# Side-chain changes in an antibody Fv against an arthropod receptor kinase

A phenylalanine on a target helix, contacted by both antibody chains, marks this largely helical site on an arthropod receptor-type protein kinase. The structures and all effects on binding reported here are computed predictions, not measurements.

Target sequence: MSSISAQGVVERASAELTKRINGLGLRTSKHHVHSLPNLTVLSLSGCSKVTDDGVELIAENLPRLRSLDLSWCSRITDAALEYIACDLNNLEELTLDRCVHITDIGVGYISTMVSLSALFLRWCSQLRDFGLQHLCVMRSLQVLSVAGCPLLTSSGLSSLIQLRHLHELELTNCPGTSRELFDYLREHLPRCLIIE

Starting Fv: VH: QVQLVQSGAEVKKPGSSVKVSCKASGYTFTDFGISWVRQAPGQGLEWIGGINPIFGIANYNAKFQGRVTITVDKSTTTAYMELSSLRSEDTAVYFCARPGPGNFYNYMGVWGQGTTVTVSS VL: DIQMTQSPSSLSASVGDRVTITCKASQSIIKYLAWYQQKPGKAPKFLIYAASTLQSGVPDRFSGSGSGTDFTLTISSLQPEDFATYFCQQYFSTPSTFGQGTKLEIK

In silico complex, binder last:
């Protein structure tokens, strides 16, 4: 499984793709040449200049990605999640921590990703209970974090019992949780590690 | 067999309140939400709101916010919808429904028989 | 709010006809679409969820299709008990909303 930084992505791209990636503020290294079509892991964590257009470019040109980290990419919106859902058909892990402009609509797009087994939505300040309803159809999901999401309530979180294959659920710093919720989740998901 | 049985027809004056009950049976009450939908004469269906019976947390269509209260009594497996400050345009058949698994935002798999509420002077 | 627009508003057909009813969403709802049948004086009867998945006990002559914004309910060979009003519902975004209905009449 190959893994490179955002800088390495540009070294394998066509001249046009390289210009578009450089326009996103990504940097390259001339000393590490890899095949972009075979890239399976990409982290753009902390790349605060990445936009929806940048995500579109990545999704179109890196179809073999299995893991994508967009943590702290504060400029992306639900449109970026649509591009990911449409083009990254092999994606197994998606990290969207502190993507403060995504909403329940974006989670709805993510819900169509049949390969996704791990989803991290820490500190997604606009995520509400309705977004959790979308996740309930994701039967392949094994790991979920919604830590620090301030608008989630016990009502929405209780629906996560439908994720029968879930073996890790992180709810740290969620003000909508309660002892009653944790007891309910542990009763209905006895093999799932509930992180409080 | 899953059933939702609603209280009987009501005739009300403008400005009053109505409380419709919905008794659920044939399933584990806390496994599903309860939603409320109304249908004015000759009109389509309109979602009012719903409730998660485990935690008693309800959400409402903004159109009804401030006039509607949805509650549950887990001991009797009964949901209630109370609509206040009634107007003639609130005349409708009121349905409770059990959504699909998860939450009250879902499709409506099982329906109560309906409760006719007539608001007239 | 997501608006659901059904076409046609009413439809006349004979027993044995193939009938198609459409439902258009004002924005993408992916496949979060349900269909209901309602006879006068009765509660709606649940037919289809996820655009195309038939509820248990619903006859095979009913089928649903579509994704995104455009959805279709098809009855392949109309039976006498199928004369009713049909509604679509989106459950993608709150508040959940219904189409205005399509009344299916004899002849």

Numbering runs sequentially along each chain, without an antibody numbering scheme. Binder residues are marked heavy or light. Unmarked residues, such as that phenylalanine, F130, belong to the target.

## 1. Light I30T

Mutant light I30T shows a large loss in predicted affinity. In CDR-L1, light I30 rests against G108, Y109 and T112 on one target helix. The mutant cannot be placed reliably, so its contacts are unknown, but a hydroxyl may be poorly suited to this packing surface.

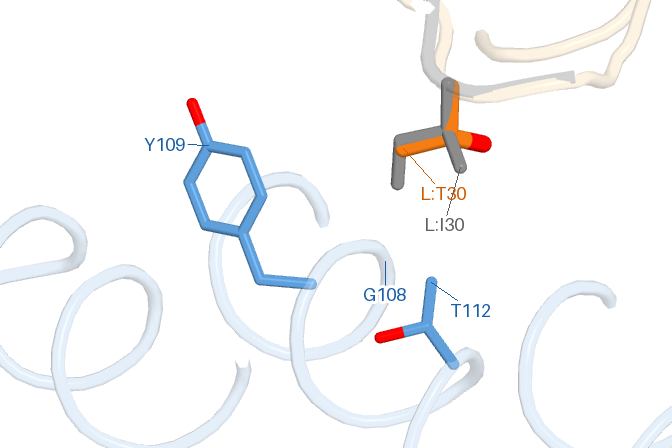
Light I30T overlaid on the earlier pose near G108, Y109 and T112, with the old side chain gray, the new one orange and target residues blue. Only one of the repeated predictions is pictured each time, with dashes for its possible hydrogen bonds; the discussion ignores those that don't recur across predictions.

## 2. Heavy F55W, light F92Y and light S93W

Following heavy F55W, light F92Y and light S93W, the modelled complex is much less stable. Beforehand, heavy F55 lies against S154, S158, E180 and L181, light F92 meets I105, G108 and H134, and light S93 grazes F130. All three side chains grow, which suggests crowding, but no dependable structure emerges and no single change can be blamed.

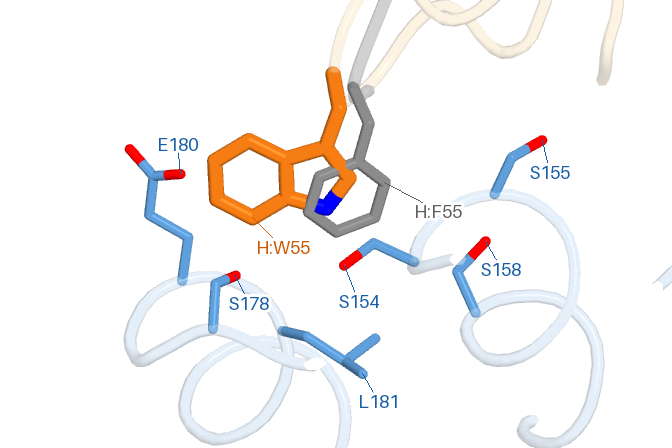
Heavy F55W overlaid on the earlier pose, with S154, S158, E180 and L181.

## 3. Light I30V

The binder is changed by light I30V, and predicted binding is enhanced. Valine keeps the contact with Y109 and gives up those with G108 and T112, so contacts alone do not explain the gain. Valine and threonine have similar shapes, and their opposite outcomes suggest that this position needs a nonpolar side chain. The change is kept.

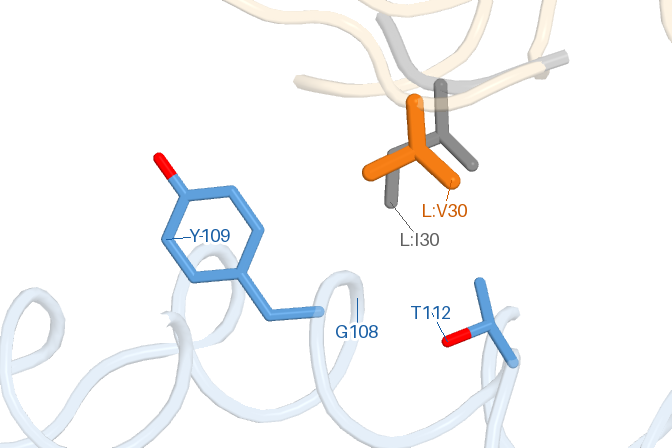
Light I30V beside G108, Y109 and T112.

## 4. Heavy I57L and light S93A

With heavy I57L and light S93A, the predicted grip on the target tightens. Heavy L57 in CDR-H2 sits against S155 as isoleucine does, and light A93 in CDR-L3 only brushes F130, as serine does. These unchanged contacts reveal neither the cause nor which change matters. Both are carried forward.

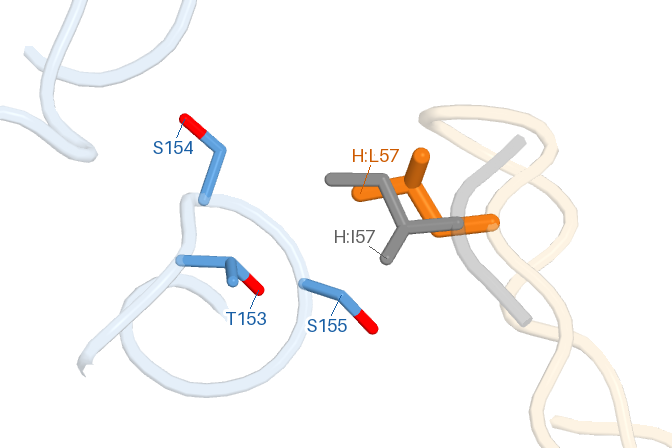
Heavy I57L beside T153, S154 and S155.

## 5. Light S28K and light V30K

If tested, light S28K with light V30K is expected to fall far behind the best design so far. Light S28 lies at the edge of E82 and Y109, while light V30 packs against Y109. The mutant has no trustworthy placement. A charge replacing valine could spoil nonpolar packing, consistent with the threonine result, although the two lysines are not tested separately.

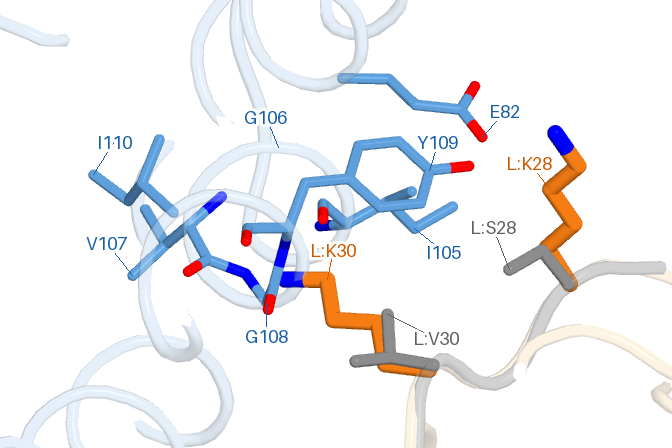
Light S28K and V30K overlaid on the earlier pose near E82, G108 and Y109.

## 6. Heavy F55Y

Heavy F55Y yields a binder predicted to hold the target far less firmly than the best design so far. The change adds only a hydroxyl to the ring lodged among S154, S158, E180 and L181. The new contacts are uncertain, but that space may lack room or a hydrogen-bond partner for the added group.

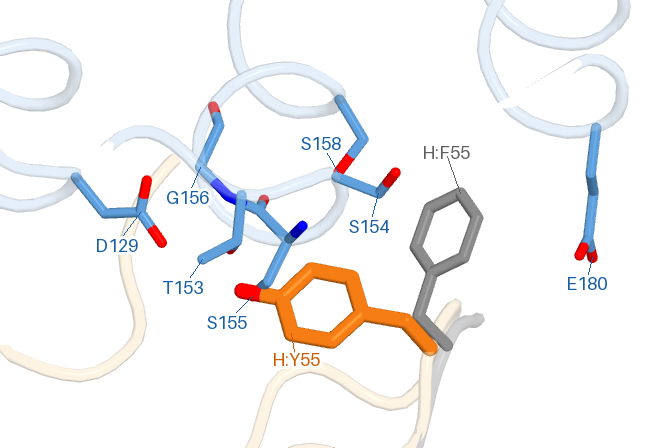
Heavy F55Y overlaid on the earlier pose, with S154, S155, S158 and E180.

## 7. Heavy P101Q, heavy Y105W and light A93I

The mutant combining heavy P101Q, heavy Y105W and light A93I loses predicted affinity. In CDR-H3, heavy Q101 lacks proline's glancing contacts with Q133 and Q162, while heavy W105 still lies on F130. Light I93 skims I105 as well as F130.

Elsewhere, Q133 gains packing from heavy F104 and a hydrogen bond from heavy N106, but light F92 loses a contact with Y109. That loss, or a looser loop without proline, may outweigh the gains.

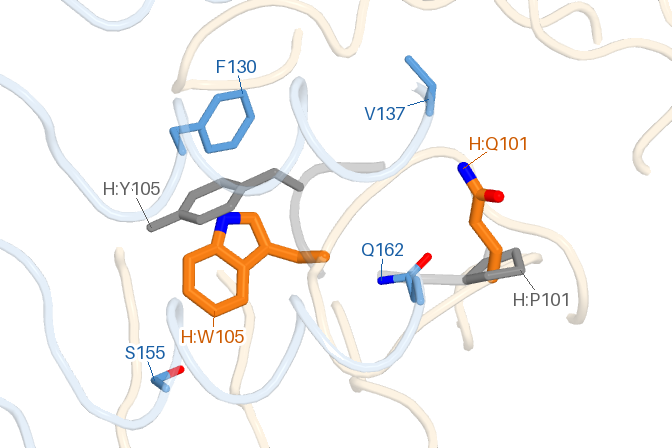
Heavy Y105W and P101Q, with F130, V137, S155 and Q162.

## 8. Heavy P101M, light Y32F and light F92N

Following heavy P101M, light Y32F and light F92N, the computed complex is far less stable, and its arrangement is uncertain. Light Y32 hydrogen-bonds to S111 and H134, which a phenylalanine side chain cannot do. Light F92N removes a ring spanning I105, G108, Y109 and H134, and heavy P101M removes a loop constraint. Any of these could contribute.

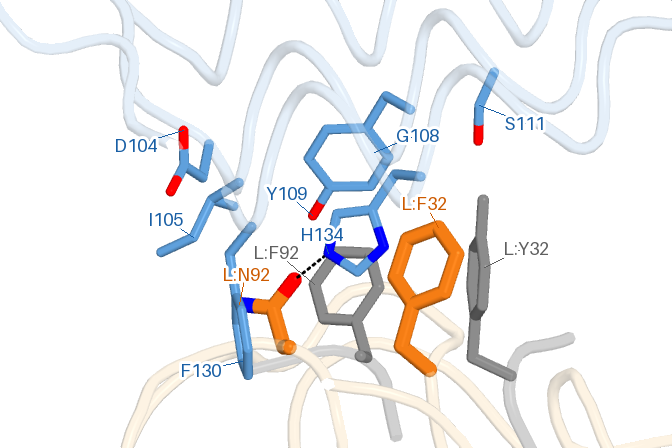
Light F92N and Y32F, with I105, G108, Y109, S111 and H134.

## 9. Light Y91I

Changing the binder by light Y91I impairs predicted binding. Both side chains make only marginal contact with F130 and H134, which leaves the result unexplained. The tyrosine may instead support the shape of CDR-L3.

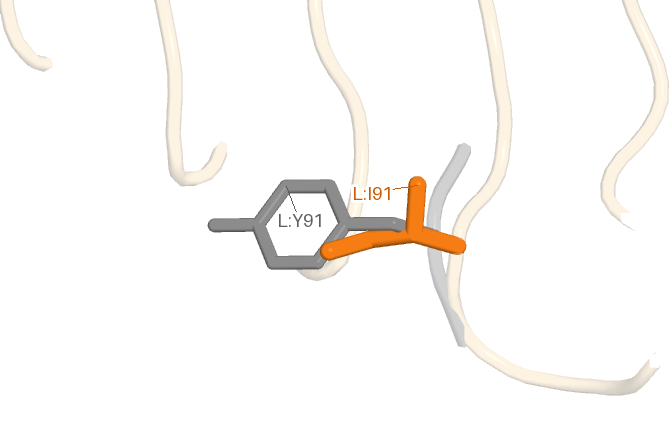
Light Y91I, with no target residue close enough to be drawn.

## 10. Light T94E

The modelled grip of the light T94E mutant tightens. Glutamate preserves threonine's packing against F130 and adds a salt bridge to R128, in a target loop. Its greater reach and complementary charge probably account for the gain. The change is kept.

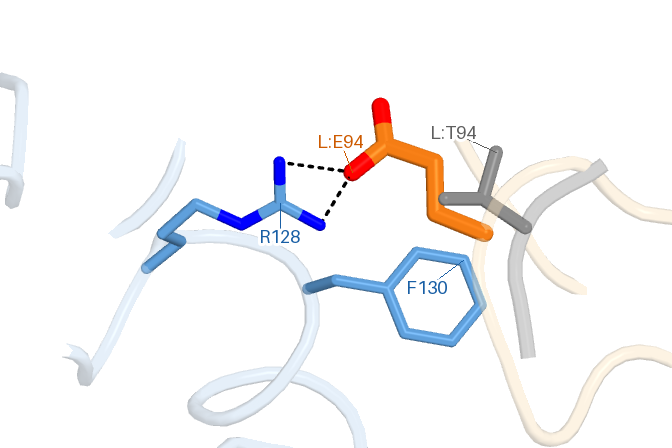
Light T94E beside R128 and F130.

## 11. Heavy L57I, light V30I and light E94T

Heavy L57I, light V30I and light E94T together are expected to finish far behind the best design so far. All three restore starting residues. Heavy I57 still meets S155 and light I30 regains T112, but light T94 cannot form the R128 salt bridge, and light F92 loses Y109. The result supports the three earlier changes as a group.

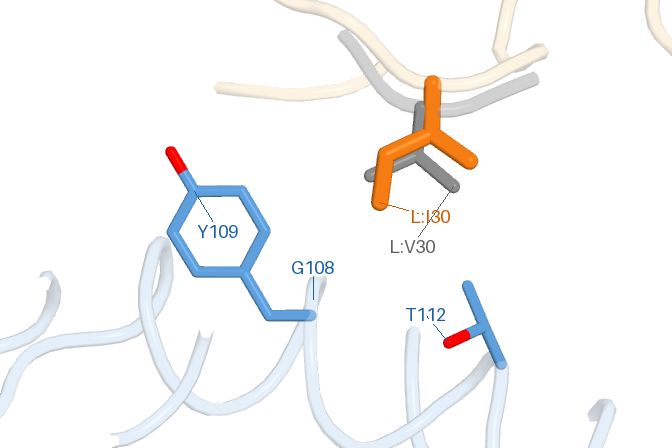
Light V30I beside G108, Y109 and T112.

## 12. Heavy F55S

Heavy F55S yields a binder with a far weaker predicted hold than the best design so far. No reliable complex is obtained, but serine is presumably too small to replace the ring's packing against S154, S158, E180 and L181. Together with the tyrosine result, this points to a close fit for phenylalanine.

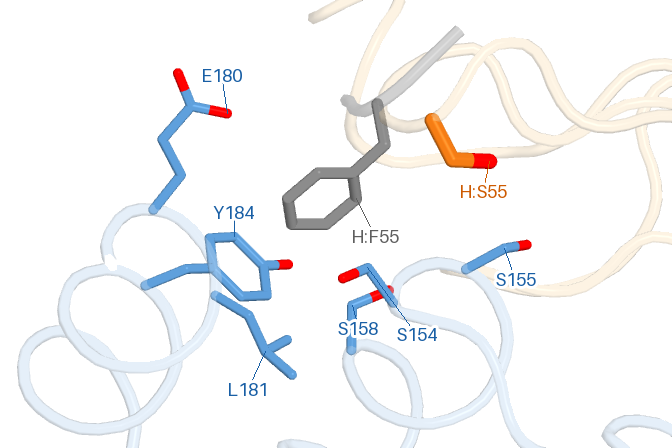
Heavy F55S, with S154, S158, E180, L181 and Y184.

## 13. Heavy N52W, heavy L57T and heavy Y105V

The mutant carrying heavy N52W, heavy L57T and heavy Y105V shows essentially no change in predicted affinity. Heavy W52 loses asparagine's hydrogen bonds to S155 but still packs there and bonds to S158. Heavy T57 supplies new hydrogen bonds to S155 and reaches T153, while heavy F55 also gains contact with S155. Heavy V105 stays on F130, and its backbone bonds to Q133. Gains and losses appear to cancel, and the changes are not kept.

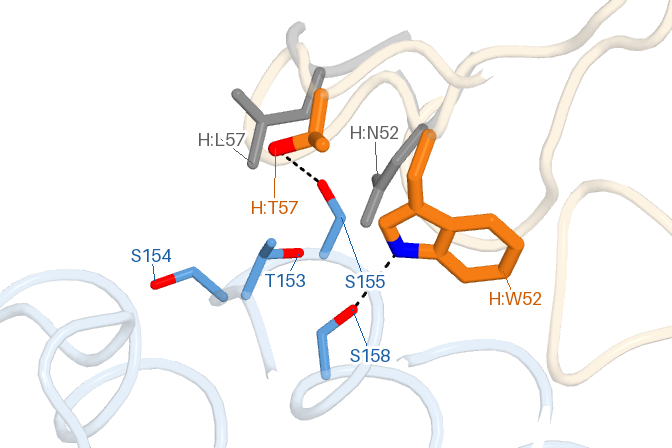
Heavy N52W and L57T, with T153, S154, S155 and S158.

## 14. Heavy I54K, light Y32R and light S96V

Following heavy I54K, light Y32R and light S96V, the modelled complex is more stable. Heavy K54 retains isoleucine's packing against Y184 and adds a salt bridge to E180. Light R32 gives up ring packing on H134 but maintains hydrogen bonds to S111 and H134, adding one to the H134 backbone. Light V96 reaches F130, whereas serine has no consistent contact, and light V30 now meets T112. Each change could help, though none is isolated, and all three are kept.

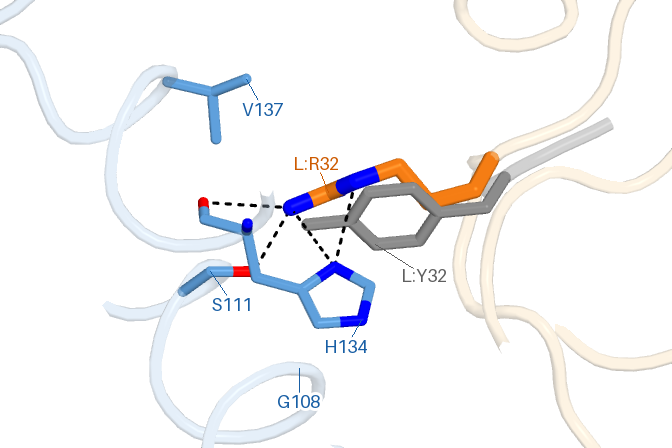
Light Y32R, with G108, S111, H134 and V137.

## Final design and what the target favors

Mutant 14 is the best design overall and is predicted to bind far better than the start. It carries heavy I54K and I57L, with light I30V, Y32R, S93A, T94E and S96V.

Final Fv: VH: QVQLVQSGAEVKKPGSSVKVSCKASGYTFTDFGISWVRQAPGQGLEWIGGINPKFGLANYNAKFQGRVTITVDKSTTTAYMELSSLRSEDTAVYFCARPGPGNFYNYMGVWGQGTTVTVSS VL: DIQMTQSPSSLSASVGDRVTITCKASQSIVKRLAWYQQKPGKAPKFLIYAASTLQSGVPDRFSGSGSGTDFTLTISSLQPEDFATYFCQQYFAEPVTFGQGTKLEIK

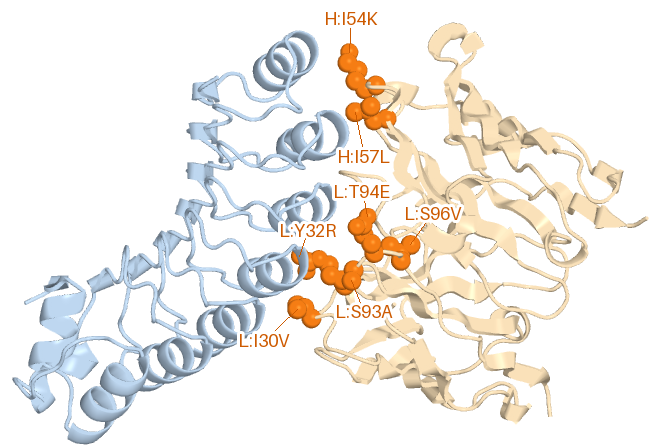
The final complex, with the target pale blue, the binder pale orange and side chains that differ from the start as orange spheres.

The predictions favor closely fitted packing in three areas. Phenylalanine at heavy 55 and leucine at heavy 57 cover the surface around S154 and S155. Heavy Y105 and light V96 lie against F130. A small nonpolar residue at light 30 and phenylalanine at light 92 cover the helix from I105 to T112.

Around this packing, they favor polar groups with specific partners. The clearest case is an acid at light 94 facing R128. Lysine at heavy 54 facing E180, and arginine at light 32 bonding to S111 and H134, are supported as part of a combined change. Hydrogen bonds to S155 can apparently come from either heavy 52 or heavy 57.

The predictions argue against tyrosine or serine at heavy 55, a polar residue at light 30 and isoleucine at light 91. Replacing light F92 or heavy P101 also looks risky, although that evidence comes only from combined changes.